Side-chain replacements in a nanobody against an AlpA family regulator

The target, an AlpA family transcriptional regulator: MGEEEVPGPLVGAAEIQDMLGVSRSRFRQIILLPRFPKPFQKLIGGSVWLRSDVEAYIRDYRRPKPPADEDEQG

The starting binder, a 125-residue nanobody (VHH): QVQLVESGGGSVQAGGSLRLSCAASGSLSSMALVGWFRQAPGKEREGVAALIPKHDYTYYANSVKGRFTVSLDNAKNTVYLQMNSLKPEDTALYYCAAQRPSGTTSFQDDAMDYWGQGTQVTVSA

Predicted structure:
């Protein structure tokens, strides 16, 4: 495994679930939404996305997680 | 509105090398993705190699890793595909393609906004 072959800015399902803070079941629902980014590529082990695309989705369409001493409303 | 023109295709014996070029009428460095696809007779068009200019990142299909190199020359506004150790299985029509910035980056046929006309590569045993 060479360093040039590391999927640098690419993330898979497990990593995205961690980034979103959701279960596998909820992740499967989210990736079907029109607002969720298209996969960068489909591989034998599953789809991969560009990390920056997922980060933009979180910024634009997910509620920010507040600091620990703030209450969420809503 | 961006025109892409491929060149450099031809016939070569197995083990040989070719360099494909794709000259663009618009800025390639501002694209979400610039890449090469290929289509062999009777097969679906497949992604071969891609470059994401924003991240200076290259991606290769497993079948070409270690043999093919994609690169971008900003001064000439040209993307290259250096193909080494060619095999008969590499015989195909090779297309240059580019995706505009649109909030997502995808190396899939239906995500490309601009296509070249294709250049034939034939590798004989």
């Amino acid at each position: 495994m060479g360093e040039e072959e590391v999927p640098g800015p690419l993330v898979g399902a497990a990593e995205i679930q961690d980034m979103l803070g959701v279960s596998r079941s909820r992740f499967r629902q989210i990736i079907l939404l029109p607002r969720f980014p298209k996969p960068f590529q489909k591989l034998i082990g599953g789809s991969v996305w560009l990390r920056s695309d997922v980060e933009a989705y979180i910024r634009d369409y997910r509620r920010p997680k507040p600091p620990a001493d703030e209450d969420e409303q809503g | 509105q961006v025109q892409l023109v491929e060149s450099g295709g031809g016939s070569v014996q197995a083990g040989g090398s070719l360099r494909l070029s794709c000259a663009a009428s618009g800025s390639l460095s501002s694209m979400a993705l610039v890449g090469w696809f290929r289509q062999a007779p009777g097969k679906e068009r497949e992604g071969v190699a891609a470059l994401i200019p924003k991240h200076d990142y290259t991606y290769y299909a497993n079948s070409v890793k270690g043999r093919f190199t994609v690169s971008l020359d900003n001064a000439k506004n040209t993307v290259y595909l250096q193909m080494n150790s060619l095999k008969p299985e590499d015989t195909a029509l090779y297309y240059c393609a580019a995706q505009r910035p649109s909030g997502t980056t995808s190396f899939q046929d239906d995500a490309m906004d601009y296509w070249g006309q294709g250049t034939q590569v034939t590798v004989s045993a």

The site includes target F40 and Q41 in a strand, S52 and D53 in a helix, and the loop residues P9, L10, P37, K38, P39 and L50. The nanobody, numbered sequentially rather than by an antibody scheme, approaches with L33 from CDR1; I52, H55, Y57 and Y59 from CDR2; and T104 through Q108 from CDR3.

All structures and effects here come from computation, not from experiment. Each candidate is made from, and compared with, the best design so far, called the template.

1. Carrying S106K, the binder is predicted to bind far worse than the template. Binder S106 in CDR3 hydrogen-bonds to the backbone of target P39, whereas the lysine candidate has no reliable modelled placement. A long, charged chain is probably a poor substitute for a short hydroxyl this close to the target backbone.

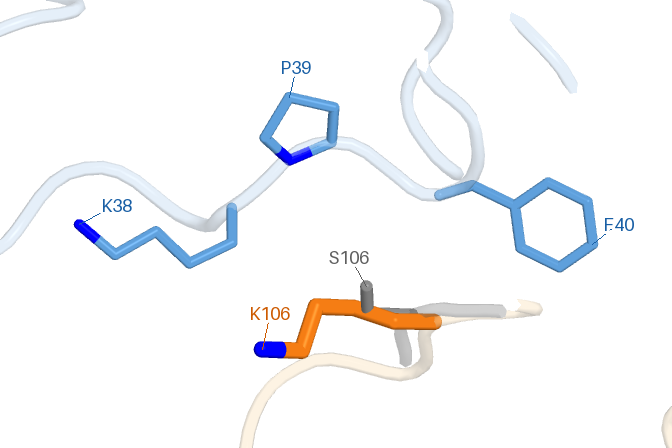
Binder S106K, old side chain in gray and new in orange, with target K38, P39 and F40 in blue. Only one of the repeated predictions is pictured each time, with dashes for its possible hydrogen bonds; the text follows the consensus of the predictions, so the two can differ.

2. For the complex, F107Q is predicted to be a strongly affinity-reducing change. Binder F107 rests against target F40, and their backbones share a hydrogen bond. Glutamine could in principle keep that bond, yet no convincing complex emerges, which suggests that the nonpolar ring matters.

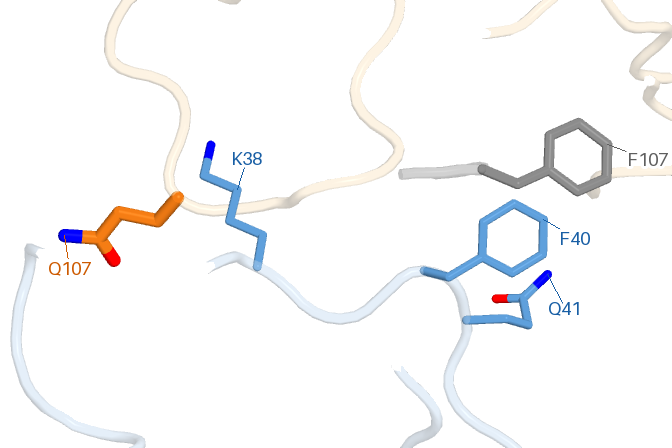
F107Q overlaid on the template's pose, near target K38, F40 and Q41.

3. As a variant of the template, T105M is expected to be a far weaker binder. Binder T105 contacts target F40 and L50 and forms a backbone hydrogen bond to D53. Methionine leaves the binding mode uncertain. Despite the hydrophobic neighbors, there may be too little room for its length.

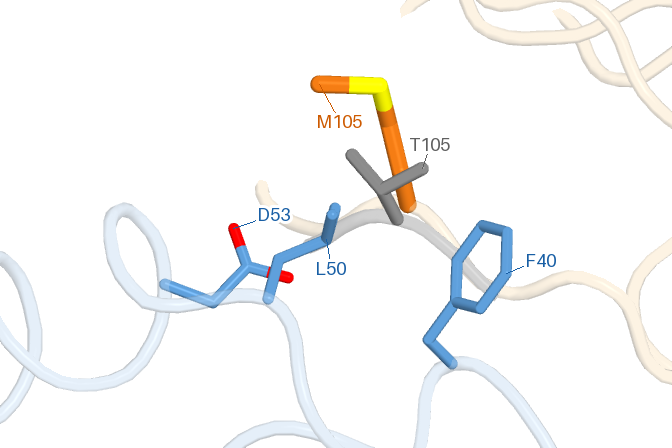
T105M with target F40, L50 and D53.

4. The T104S variant, set against the template, is a stronger predicted binder. Binder T104 lies against target P37; serine keeps that contact, adds K38 and hydrogen-bonds to the K38 backbone. Next door, binder T105 gains a further hydrogen bond to target D53 but loses contact with F40. Removing the methyl group plausibly lets the hydroxyl settle into a better position. This candidate becomes the template.

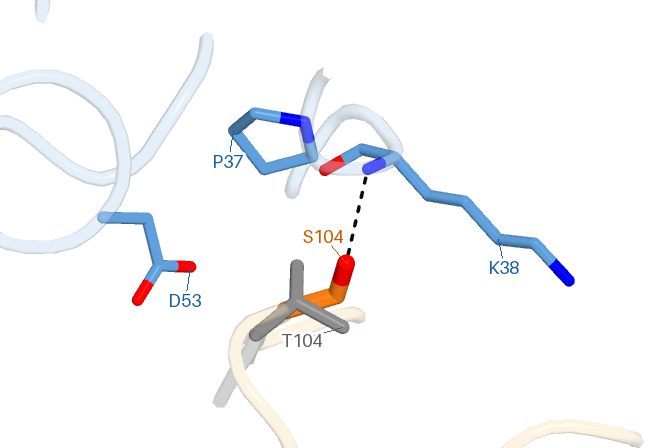
T104S with target P37, K38 and D53.

5. Carrying Y57L, the binder is computed to bind about as well as the template. Either side chain at this CDR2 position lies against target P9, so a nonpolar surface may suffice there. Binder Y59 gains a hydrogen bond to target Q41 and binder T105 regains F40, without net benefit. The template keeps Y57.

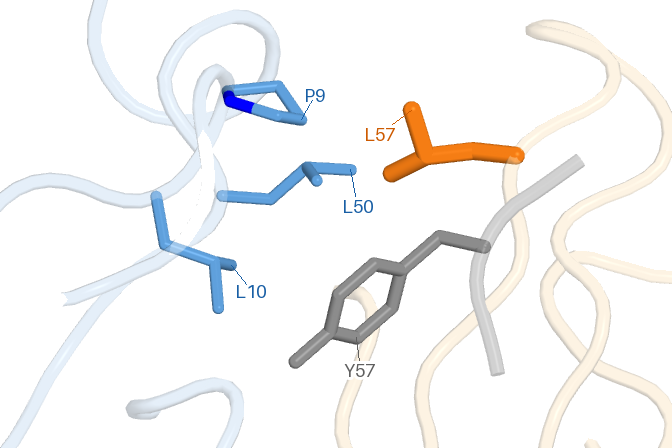
Y57L with target P9, L10 and L50.

6. In the modelled complex, I52N lowers affinity sharply. Binder I52 contacts target F40 and L50, while asparagine only grazes L50. The hydrogen bond from binder H55 to target S52 disappears, as does the added one from T105 to D53. Binder Y59 bonds to Q41 and T105 regains F40, but these do not compensate. A polar amide appears ill suited to this hydrophobic patch.

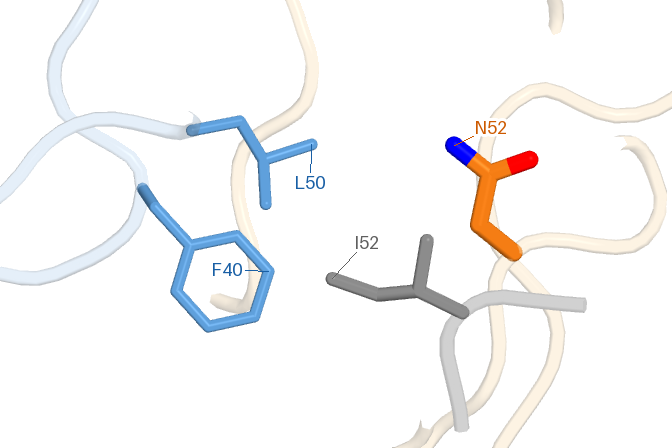
Binder I52N with target F40 and L50.

7. As a variant of the template, Y57H/Y59P/S104N is predicted to bind far more weakly. The replaced residues contact target P9, L10 and F40 from CDR2, and P37 and K38 from CDR3; the candidate finds no dependable fit. Proline could distort the backbone, or asparagine crowd K38, but the effects cannot be separated.

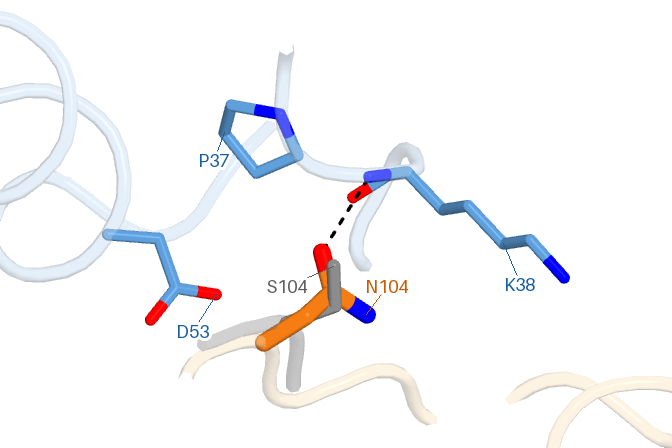
The S104N replacement with target P37, K38 and D53.

8. The Y59R variant, set against the template, is a stronger binder by prediction. Like tyrosine, arginine at binder position 59 lies against target L10 and F40, and it adds a hydrogen bond to Q41. Its aliphatic stem and polar tip seem to suit this mixed surface. Tyrosine also reaches Q41 in candidates 5 and 6, so that bond alone may not explain the gain. R59 joins S104 in the template.

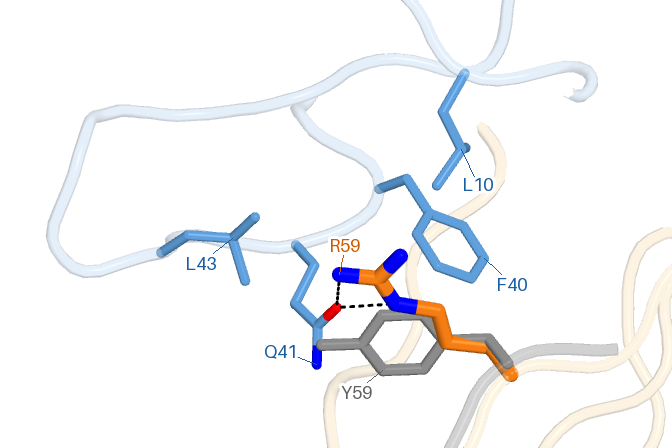
Y59R with target L10, F40, Q41 and L43.

9. Carrying H55K/Y57I/S104T, the binder is expected to bind far worse than the template. Binder H55 contacts target P9 and L50 and hydrogen-bonds to S52, Y57 covers P9 and L10, and S104 bonds to the K38 backbone. The candidate cannot be placed reliably. Since the starting design accommodates T104, the CDR2 replacements are suspects, though neither is isolated.

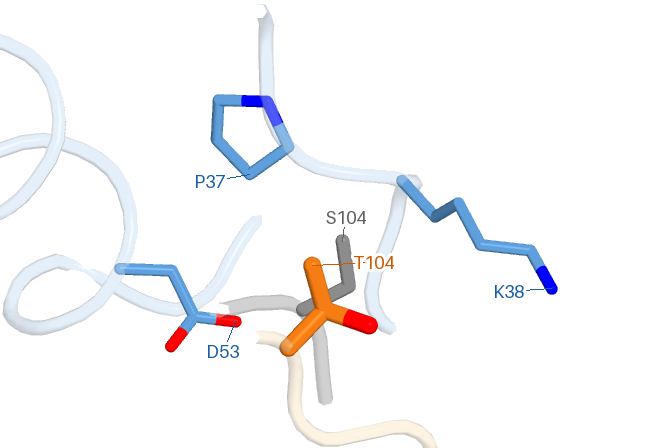
The S104T replacement with target P37, K38 and D53.

10. For the complex, I52Y/R59Y/S104A brings a large predicted loss of affinity. In the template, binder I52 meets target F40, R59 bonds to Q41 and S104 bonds to the K38 backbone. No trustworthy arrangement results for the candidate. Alanine lacks the hydroxyl and Y52 may be too bulky, while Y59 restores a residue accommodated earlier.

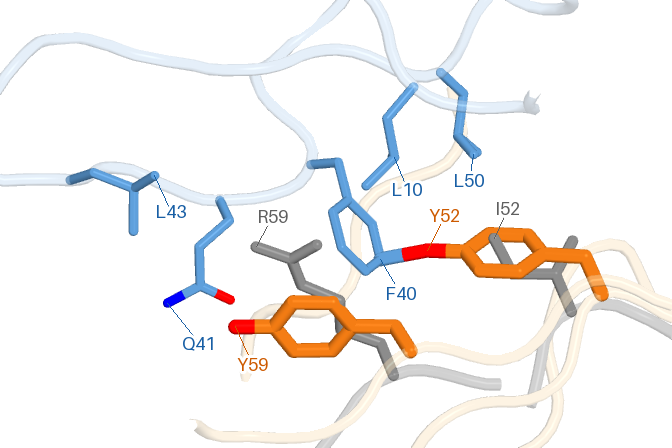
Binder R59Y and I52Y with target L10, F40, Q41, L43 and L50.

11. As a variant of the template, S104G is a weaker binder in the calculation. Glycine gives up serine's hydrogen bond to the target K38 backbone and only brushes P37, K38 and D53. Binder H55 loses target L50, and T105 loses its added bond to D53 while regaining F40. Together with T104S, this suggests that position 104 benefits from a well-placed hydroxyl as well as small size.

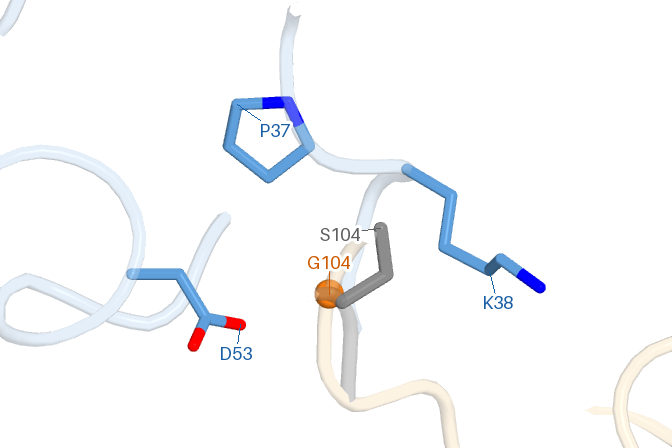
S104G with target P37, K38 and D53.

12. The Y57K/G103L/S104D variant, set against the template, is a far weaker predicted binder. Binder Y57 covers target P9 and L10, G103 lightly meets P37 and D53, and S104 bonds to K38; the candidate's position is unresolved. Aspartate cannot ordinarily donate a hydrogen bond and may be repelled by target D53, but the other replacements could also contribute.

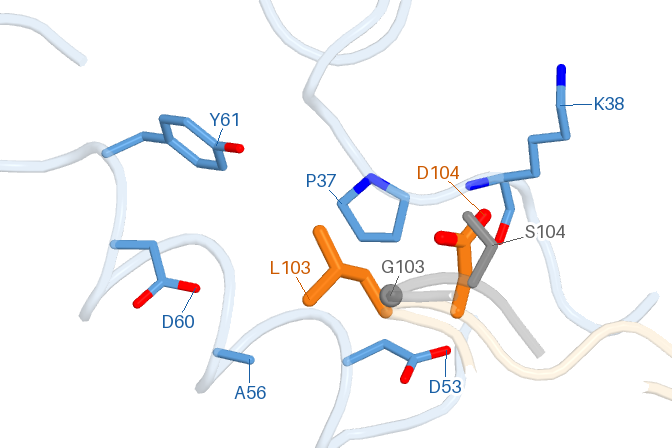
S104D and G103L overlaid on the template's pose, near target P37, K38, D53, A56, D60 and Y61.

13. Carrying I52L/G103P/S106T, the binder is predicted to bind better than the template. Binder L52 contacts both target F40 and L50, where I52 in this template reaches only F40. Binder T106 keeps the hydrogen bond to the P39 backbone, P103 skims P37 and D53 as glycine does, and Y57 gains target G8. Closer hydrophobic fit or a stiffer CDR3 might help, but the credit belongs to the set. All three replacements enter the template.

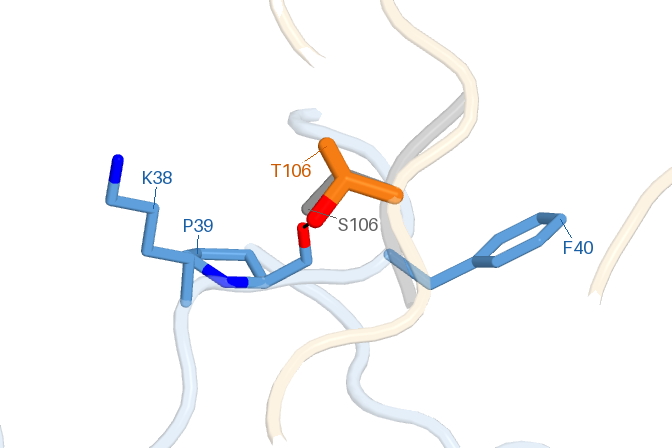
The S106T replacement with target K38, P39 and F40.

14. In complex with the target, F107I is computed to reduce affinity greatly. The side-chain contact and backbone bond between binder F107 and target F40 give way to an undetermined binding mode. Isoleucine is nonpolar, so hydrophobicity alone seems insufficient.

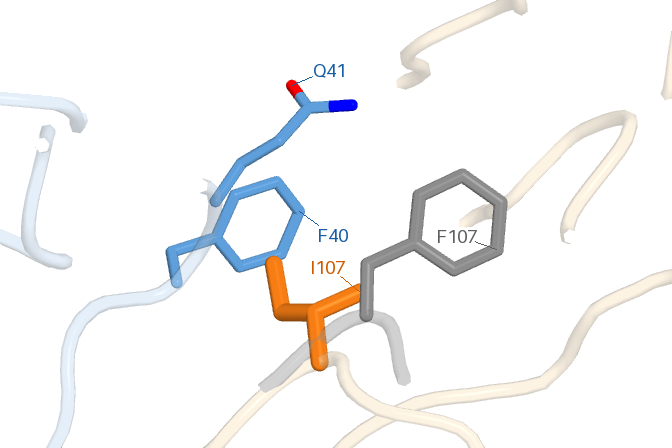
F107I overlaid on the template's pose, near target F40 and Q41.

15. As a variant of the template, F107V is expected to be a far weaker binder. Valine offers still less surface in place of the ring that meets target F40, and again no credible complex forms. Taken together, glutamine, isoleucine and valine point to a need for phenylalanine's size or flat aromatic shape.

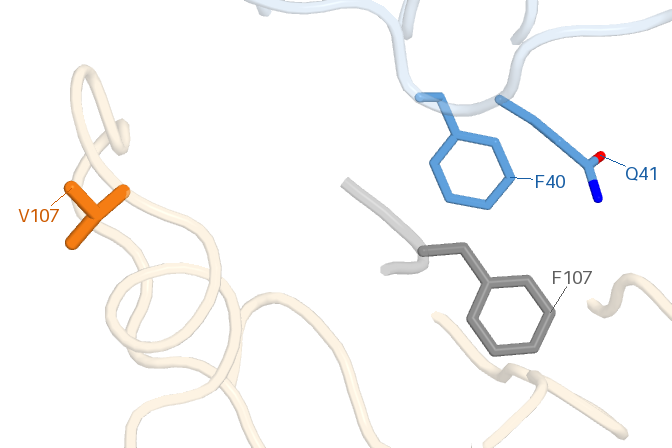
F107V overlaid on the template's pose, near target F40 and Q41.

16. The L33Y/L52K/Y57E variant, set against the template, is modelled as a far weaker binder. Binder L33 and L52 flank target F40, L52 also meets L50, and Y57 spans G8, P9 and L10. The candidate has no well-defined placement. Charges against nonpolar surfaces and extra bulk beside F40 are both plausible causes.

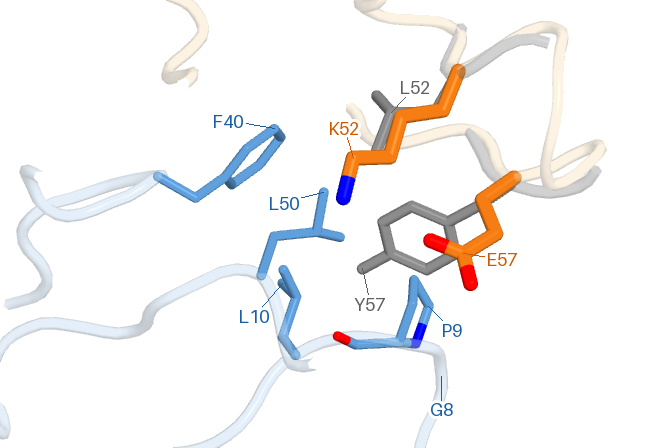
Y57E and L52K overlaid on the template's pose, near target G8, P9, L10, F40 and L50.

17. Carrying P103H/T105Y/T106F, the binder is predicted to bind far worse than the template. Binder P103 lies lightly against target P37 and D53, T105 contacts F40 and L50 and bonds to D53, and T106 bonds to the P39 backbone. With rings at all three positions, no reliable fit appears. Crowding and lost hydrogen bonds are likely, though no single replacement can be blamed.

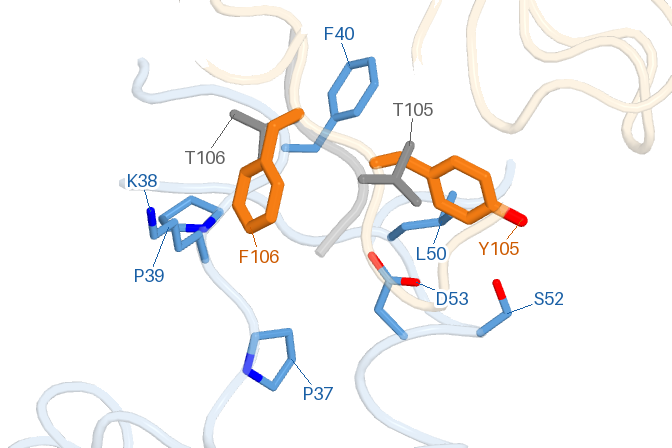
T105Y and T106F overlaid on the template's pose, near target P37, K38, P39, F40, L50, S52 and D53.

The best design overall is candidate 13, which carries I52L/Y59R/G103P/T104S/S106T relative to the start. It is predicted to bind far better than the starting nanobody, and its interface is modelled with confidence.

Its sequence: QVQLVESGGGSVQAGGSLRLSCAASGSLSSMALVGWFRQAPGKEREGVAALLPKHDYTRYANSVKGRFTVSLDNAKNTVYLQMNSLKPEDTALYYCAAQRPSPSTTFQDDAMDYWGQGTQVTVSA

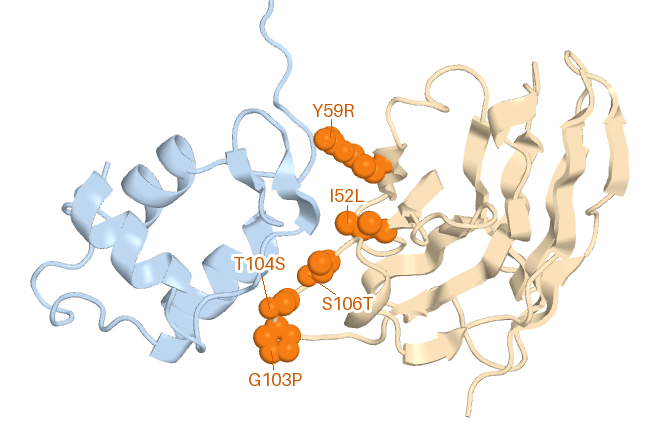
The final complex, target pale blue and binder pale orange, with side chains that differ from the start as orange spheres.

The predictions favor a binder that encloses target F40, here with L33, L52, R59, T105 and F107. They favor phenylalanine at binder position 107 and an aliphatic side chain at 52, which also reaches target L50. Along CDR3 they favor small hydroxyl-bearing residues: serine at 104 for the K38 backbone, threonine at 105 for D53, and serine or threonine at 106 for the P39 backbone. Proline at 103 is supported only as part of a combination.

In CDR2, the predictions favor arginine at 59, lying across target L10 and F40 to reach Q41, and accept tyrosine or leucine at 57 against P9. Binder H55 supplies a hydrogen bond to target S52, although it is never varied alone. They disfavor long or bulky side chains at 105 and 106, glycine at 104, a polar residue at 52, and trading the ring at 107 for a polar or small branched side chain.